Redesigning a helical minibinder against an SRPBCC family protein

The binder covered a surface of mixed character on its target, an SRPBCC family protein from the Terrabacteria group. Strands and glycine-containing loops offered exposed backbone and some charged side chains, beside a largely hydrophobic helical patch.

Target sequence: MAHIARTIEIDRPPEEIFDYITDLDRLTEWATMVKETRDLGERPIKQGTTFSQTVKAAGSVDIDCDWQVKQLERPRHVHYEATAPGGGEMQMSQTVTLLDGGRSRVEIDLDYEVPGGILGQIADKLVFEGQNEKEADASLANLKRILEGGESDTPRQ

Starting binder, 66 residues in two helices: SPFDFLSDEDKKEIIRIADKIIKILEDRYHYLRDNADRKDPDVQEKMSTLFVLIQILYAIRALLSQ

Backbone model:
Amino acid sequence: MAHIARTIEIDRPPEEIFDYITDLDRLTEWATMVKETRDLGERPIKQGTTFSQTVKAAGSVDIDCDWQVKQLERPRHVHYEATAPGGGEMQMSQTVTLLDGGRSRVEIDLDYEVPGGILGQIADKLVFEGQNEKEADASLANLKRILEGGESDTPRQ
Amino acid sequence: SPFDFLSDEDKKEIIRIADKIIKILEDRYHYLRDNADRKDPDVQEKMSTLFVLIQILYAIRALLSQ
Repeated sequence: MAHIARTIEIDRPPEEIFDYITDLDRLTEWATMVKETRDLGERPIKQGTTFSQTVKAAGSVDIDCDWQVKQLERPRHVHYEATAPGGGEMQMSQTVTLLDGGRSRVEIDLDYEVPGGILGQIADKLVFEGQNEKEADASLANLKRILEGGESDTPRQ
Repeated sequence: SPFDFLSDEDKKEIIRIADKIIKILEDRYHYLRDNADRKDPDVQEKMSTLFVLIQILYAIRALLSQ
């Protein structure tokens, strides 16, 4: 099981950040690897909520994943688990910590299985670790820009 | 690039070969995705192997293009 942890500081209160990142209808506004979220039955999400997601990958082989919310403690923590294509398992945690001055730290923790034994280990070192770090950093940067911008910061930049 | 010891001509040829291999692997991946039982562990293993190989080839291709 490989592990990626990335953080950013956002000048907003934890409740605002948490409500935005757990509003899965808005996930594609900031999460760079997510192409589509489907089958979300209830809002707001809670422990036990399920949904499906298409995740981008190189080439024409997008990944369809089935997710479940395993823990949710507003405004501090959410934990999701999924099965990736080919039966690989993934876990994602998002943690929001209040800092001095009304700022927050947001952490994304991703744990993922790369199947294929030795080949999978090579692929993780060559491709997935670096790609997942870059995508997590880009997503957190989007999140910071959107929440701190005070405006809908889509194509008008 | 870790491939700077290769000529530009050799790099282009390796990319051409990689693109052919990628097409074969993607075609097989799509066939399994569309026609096989995704809950079958054997199908899952095959799709995982194909997915991983495709991602490695795209990464090598990107490094060769630097």

All structures and outcomes here were computed, not measured, with each mutation's effect inferred from a model's assessment of the predicted interface. Every round mutated the best binder so far, the parent sequence, and was compared with it.

Round 1. The binder's arginine 33 went to phenylalanine, valine 52 to tyrosine and glutamine 55 to tyrosine. Arg33, on the first helix, had no steady target contact. On the second, Val52 lay against target Leu119, while Gln55 touched target Ala58 and Phe128 and hydrogen-bonded to the Ala58 backbone. The trio was predicted to boost binding and was carried forward. The binder shifted, setting Phe33 on target Thr54 and Asp62, Tyr52 on Pro115, and Tyr55 among Ala58, Val114, Pro115, Gly120, Ala123 and Phe128. The rings probably buried more surface, though none could be credited individually.

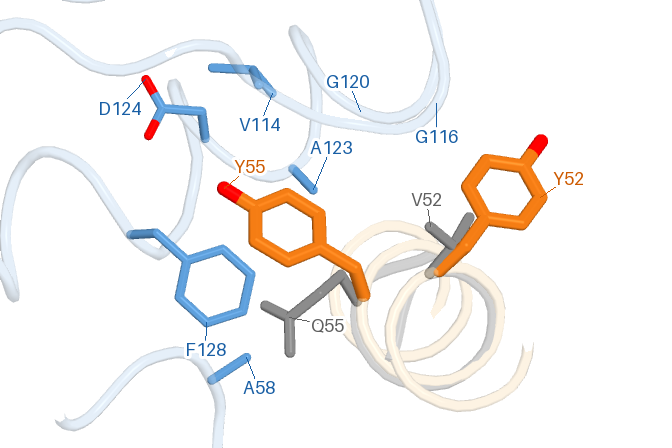
Glutamine 55 and valine 52 to tyrosine near target Ala58, Val114 and Phe128, with the old binder laid onto the new pose (old side chains gray, new orange, target residues blue). Here and below, any dashes link polar atoms that lie close in one sampled model; some don't hold up in repeat predictions, and the text doesn't count them.

Round 2. Tyrosine 29 to tryptophan came with phenylalanine 33 to methionine and isoleucine 54 to valine. Tyr29 had rested on target Val61 and Asp62, hydrogen-bonding to the latter's backbone; Phe33 had covered target Thr54 and Asp62, and Ile54 grazed Val61. By the model this variant was less likely to bind, and it was dropped. Trp29 kept the packing without the bond, Met33 only brushed target Thr54, and Val54 settled against Val61. The weakened hold on the target strand was a plausible cause.

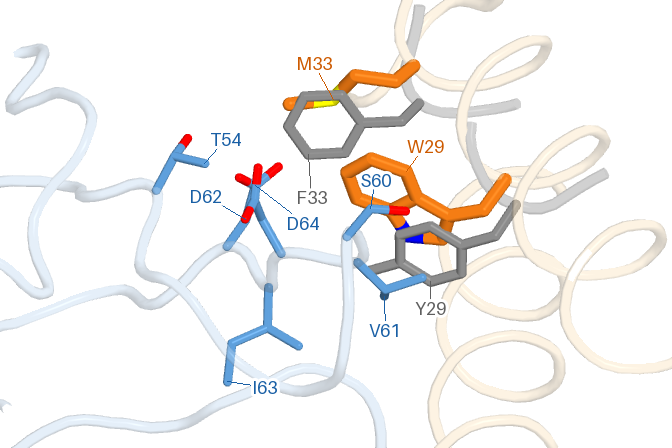
Tyrosine 29 to tryptophan and phenylalanine 33 to methionine, beside target Thr54, Val61 and Asp62.

Round 3. Histidine 30 to asparagine replaced a first-helix residue that hydrogen-bonded to target Ser60, including its backbone. The mutation was computed to be favorable and joined the parent sequence. Asn30 made only glancing contact with target Ser60 and Val61, so the contacts did not explain the gain.

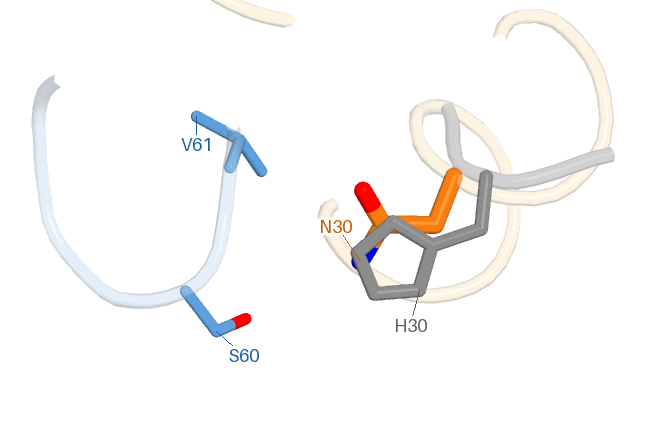
Histidine 30 to asparagine, next to target Ser60 and Val61.

Round 4. Tyrosine 29 to tryptophan was combined with arginine 38 to lysine and alanine 62 to tyrosine. Tyr29 still held target Val61 and Asp62, and Ala62 sat against target Leu126. The binder's Arg38, in the loop between its helices, formed a salt bridge with target Asp64 close to the target's own Arg38. The set was predicted to diminish binding sharply and was discarded. The model could no longer place the binder reliably. Trp29 had not prevented docking in round 2, casting suspicion on Lys38 or on crowding by Tyr62.

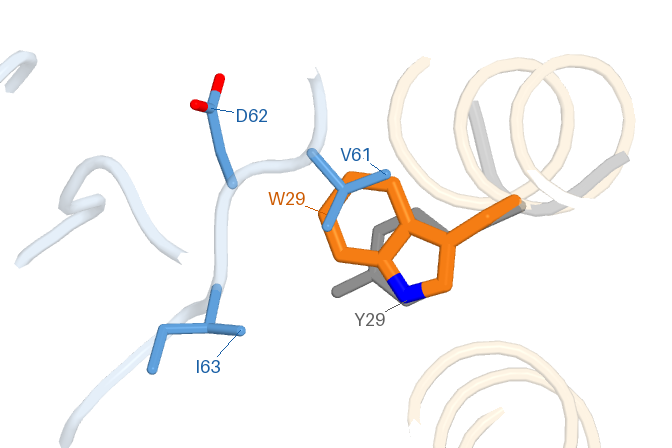
Tyrosine 29 to tryptophan near target Val61, Asp62 and Ile63, with the variant laid onto the earlier design's pose.

Round 5. Alanine 59 to glycine removed a second-helix methyl group that pressed on target Leu119 and Ala123. The model found the result more likely to bind, and it became the parent sequence. Gly59 just skimmed target Leu119, Ile122 and Ala123, but the binder's Ile60 now reached Leu119 and its Asn30 bonded to the target Ser60 backbone. Glycine usually costs helix stability; here it may have let the two proteins settle closer.

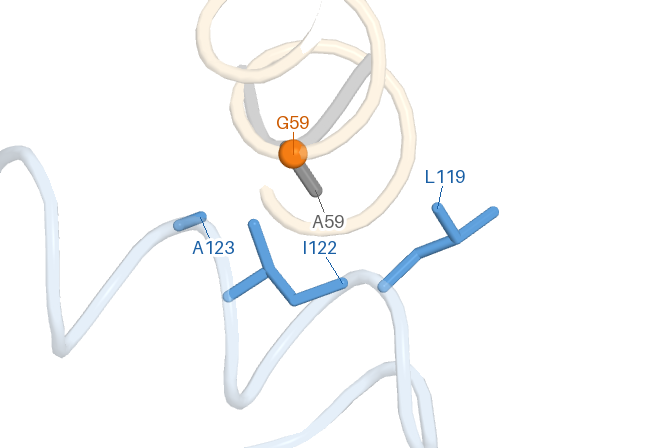
Alanine 59 to glycine, facing target Leu119, Ile122 and Ala123.

Round 6. The mutations were aspartate 10 to threonine, serine 48 to aspartate and phenylalanine 51 to leucine. Asp10 had no lasting target contact, Ser48 hydrogen-bonded to the backbone of target Pro85, and Phe51 spanned target Ala57, Ala58, Val61, Ile63 and Pro115. Predicted binding was essentially unchanged, so the parent sequence stayed. Thr10 remained unengaged, Asp48 lay on target Pro85 and Gly86 and bonded to the Gly86 backbone, and Leu51 kept only Pro115. Either the ring's reach was dispensable or the other mutations offset its loss.

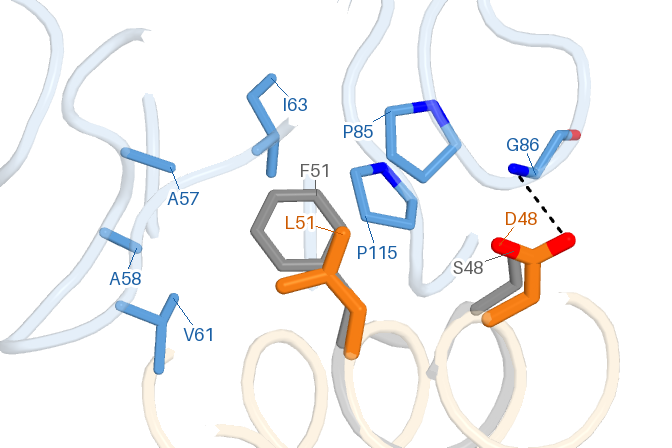
Phenylalanine 51 to leucine and serine 48 to aspartate, with target Val61, Ile63, Pro85, Gly86 and Pro115.

Round 7. Serine 48 to aspartate was joined by phenylalanine 5 to histidine and isoleucine 56 to alanine. Ser48 had its backbone bond to target Pro85, Phe5 had no steady partner, and Ile56 touched target Gly116 and Leu119. The combination was computed to be neutral and was not kept. His5 found no partner, Asp48 again bonded to target Gly86, and Ala56 retained Leu119. One backbone bond had apparently substituted for another.

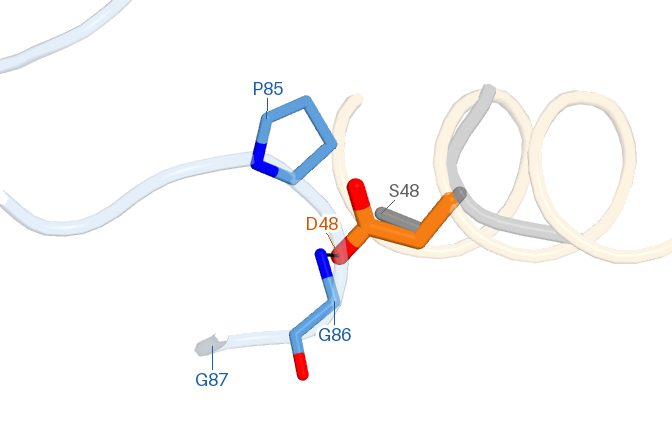
Serine 48 to aspartate, beside target Pro85, Gly86 and Gly87.

Round 8. Glutamate 26 became tryptophan, tyrosine 55 valine and alanine 62 phenylalanine. Glu26 had hydrogen-bonded to target Ser60 and leaned on Val61; Tyr55 had nestled among target Ala58, Val114, Pro115, Gly120 and Phe128; Ala62 had met target Leu126. This variant was far less likely to bind, by the model, and was set aside. No dependable docking emerged. Lost polar bonds or the missing tyrosine ring could have been responsible, and as in round 4 a large aromatic occupied binder position 62.

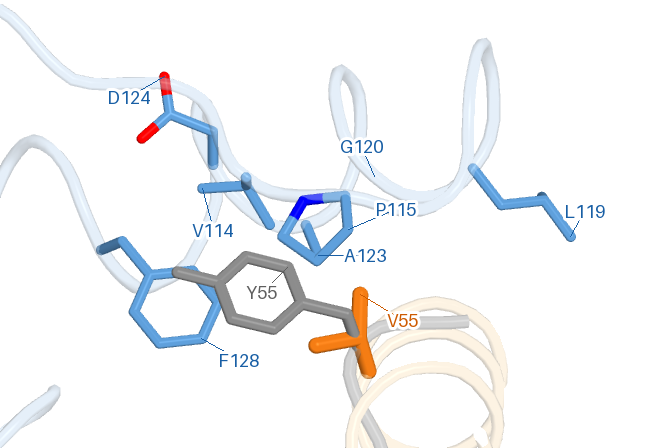
Tyrosine 55 to valine, with target Val114, Pro115, Gly120 and Phe128.

Round 9. Glutamate 26 to isoleucine accompanied tyrosine 52 to glutamine and tyrosine 55 to serine. Glu26 and Tyr55 had the contacts just described, and Tyr52 lay along target Pro115 and Gly116. The mutations were computed to be unfavorable and went no further. Gln52 preserved both loop contacts, but Ile26 kept only target Val61 and Ser55 only Pro115. The binder's Asn30 and Ser48 also lost their bonds to target backbone. Positions 26 and 55 thus seemed the likelier culprits.

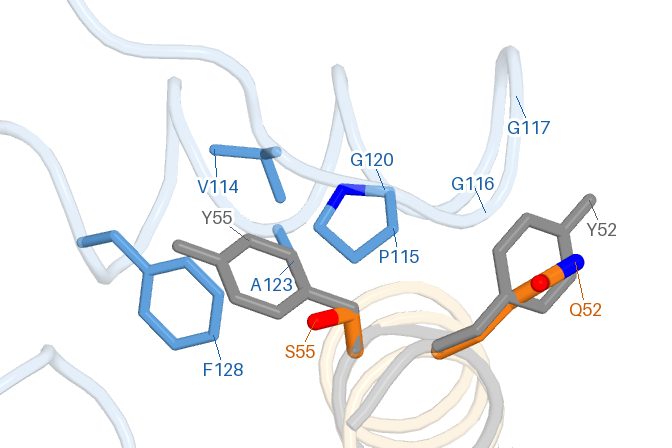
Tyrosine 55 to serine and tyrosine 52 to glutamine, near target Pro115, Gly116 and Phe128.

Round 10. Isoleucine 56 to alanine was tested alone, trimming the side chain that touched target Gly116 and Leu119. It left predicted binding about level, and the parent sequence stood. Ala56 still reached Leu119, suggesting that a methyl group sufficed here.

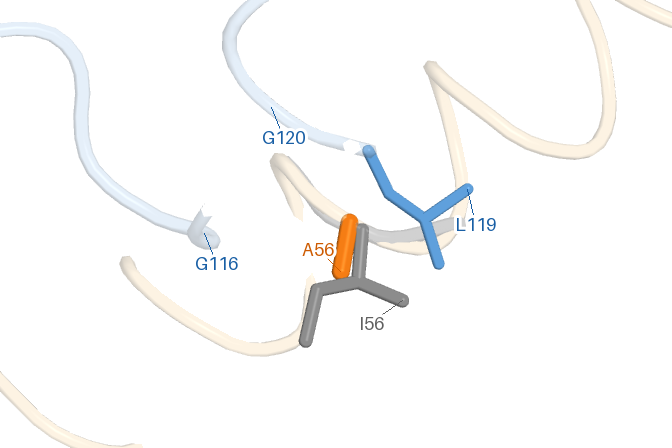
Isoleucine 56 to alanine, near target Gly116, Leu119 and Gly120.

Round 11. Phenylalanine 33 to leucine removed the ring lying across target Thr54, Asp62, Ile63 and Asp64. The mutation was predicted to diminish binding and was not retained. Leu33 reached only the two aspartates, and the binder's Tyr29 lost its packing against target Asp62. A broad, flat ring probably covered this strand surface better than an aliphatic chain, consistent with methionine's poor reach in round 2.

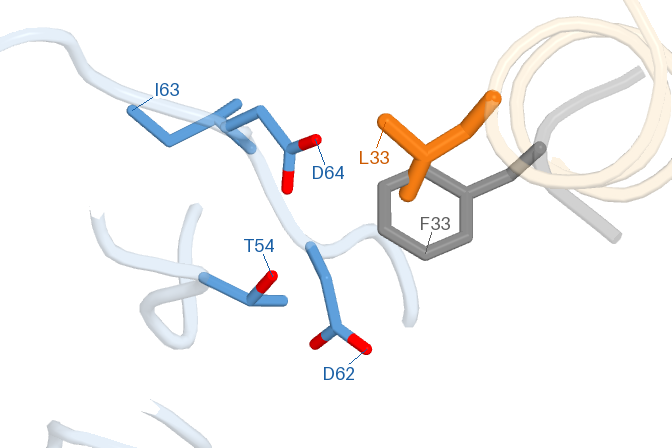
Phenylalanine 33 to leucine, over target Thr54, Asp62, Ile63 and Asp64.

Round 12. Serine 48 to aspartate, phenylalanine 51 to leucine and isoleucine 56 to alanine were brought together. Ser48 had bonded to target Pro85, Phe51 had stretched from target Ala57 and Val61 to Pro115, and Ile56 had touched target Gly116 and Leu119. Together they were computed to be favorable, giving a new parent sequence. Asp48 bonded to the target Gly86 backbone, Leu51 met Ile63 and Pro115, and Ala56 stayed on Leu119. The binder's Tyr55 gained a hydrogen bond to the target Ala58 backbone, and its Tyr58 gained packing on that alanine. Since each mutation had appeared in a neutral variant, the benefit seemed collective, perhaps a subtle reseating of the second helix.

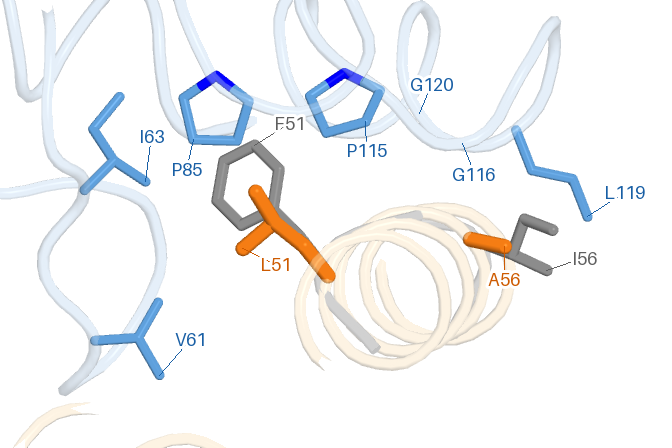
Phenylalanine 51 to leucine and isoleucine 56 to alanine, with target Ile63, Pro115 and Leu119.

Round 13. Lysine 20 to isoleucine, arginine 28 to glutamate and glutamate 45 to alanine altered helical positions without steady target contacts. The model judged the variant less likely to bind, and it was dropped. The new residues found no partners either, so contacts offered no explanation; altered charge or helix stability may have mattered.

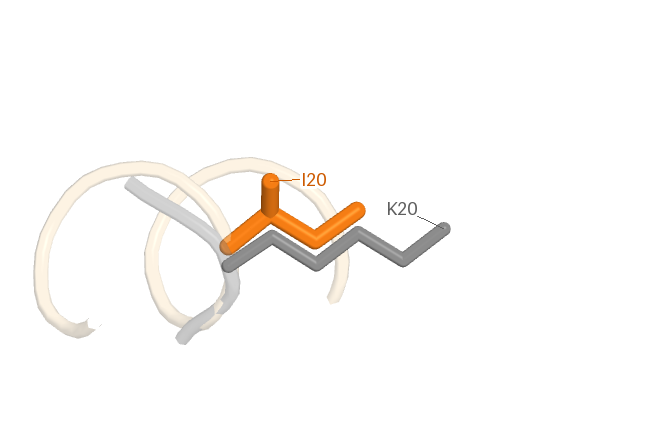
Lysine 20 to isoleucine, with no target residue close enough to be drawn.

Round 14. Tyrosine 29 to phenylalanine deleted the hydroxyl from a residue that rested on target Val61 and Asp62 and bonded to the Asp62 backbone. This was computed to be unfavorable, so tyrosine remained. Phe29 touched only Val61. The hydroxyl most likely anchored the ring to the target strand, through a bond that tryptophan had also failed to make.

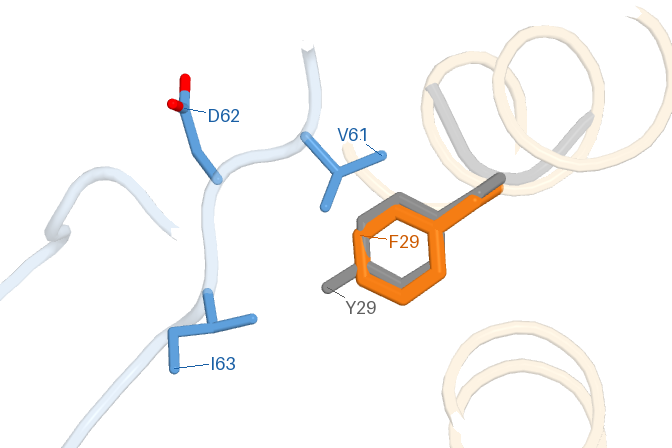
Tyrosine 29 to phenylalanine, beside target Val61, Asp62 and Ile63.

Round 15. Alanine 18 went to valine, leucine 25 to phenylalanine and isoleucine 60 to valine. Only Ile60 had a steady target contact, with Leu119. By the model, binding was about as likely as before, and the parent sequence was retained. Val60 preserved that contact and the others made none, so the interface presumably changed little.

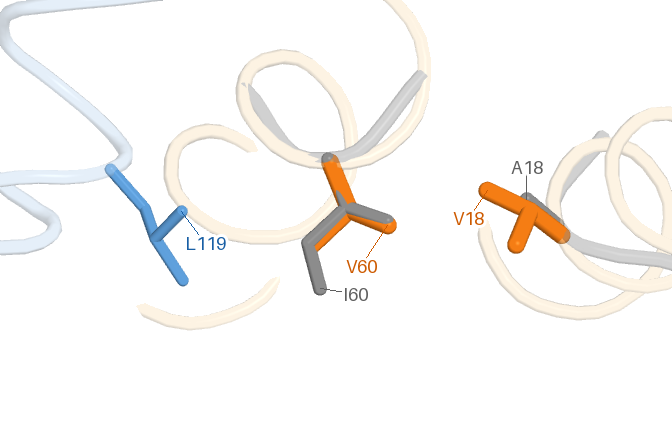
Isoleucine 60 to valine and alanine 18 to valine, shown with target Leu119.

Round 16. Lysine 12 to glutamine removed a first-helix charge with no lasting target partner. It made no appreciable difference to predicted binding and was not adopted. Gln12 was equally unengaged, the likely reason, although the binder's Asp48 lost its packing on target Pro85.

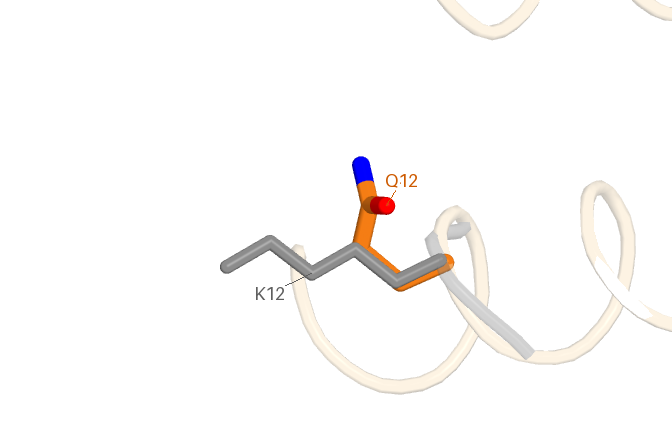
Lysine 12 to glutamine, with no target residue near enough to be shown.

The best design overall came from round 12 and included the mutations of rounds 1, 3 and 5. By the model it was far more likely to bind than the starting binder, with a confidently predicted interface.

Final binder: SPFDFLSDEDKKEIIRIADKIIKILEDRYNYLFDNADRKDPDVQEKMDTLLYLIYALYGIRALLSQ

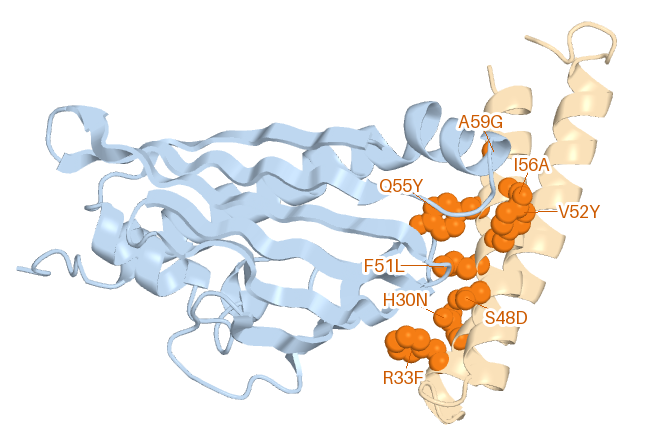
The whole final complex, with the target pale blue, the binder pale orange and side chains that differ from the start as orange spheres.

Along the target's strands, the predictions favored two aromatics from the binder: Tyr29, with its hydroxyl bonded to the Asp62 backbone, and Phe33, spread over Thr54 and Asp62 to Asp64. The binder's polar Glu26 and Asn30 engaged target Ser60, and its Arg38 paired with target Asp64, though only Asn30 was tested alone.

On the second helix, they favored a large ring, Tyr55, bridging target Ala58, Pro115 and Phe128, with Tyr52 along the target's Gly116 and Gly117. Glycine was preferred to alanine at binder position 59, opposite the target helix, while Asp48, Leu51 and Ala56 helped as a set. The predictions argued against losing the hydroxyl at 29 or the ring at 33. More tentatively, since these changes came in combinations, they warned against shrinking Tyr55, making position 26 hydrophobic, or placing a bulky aromatic at 62, where alanine met target Leu126.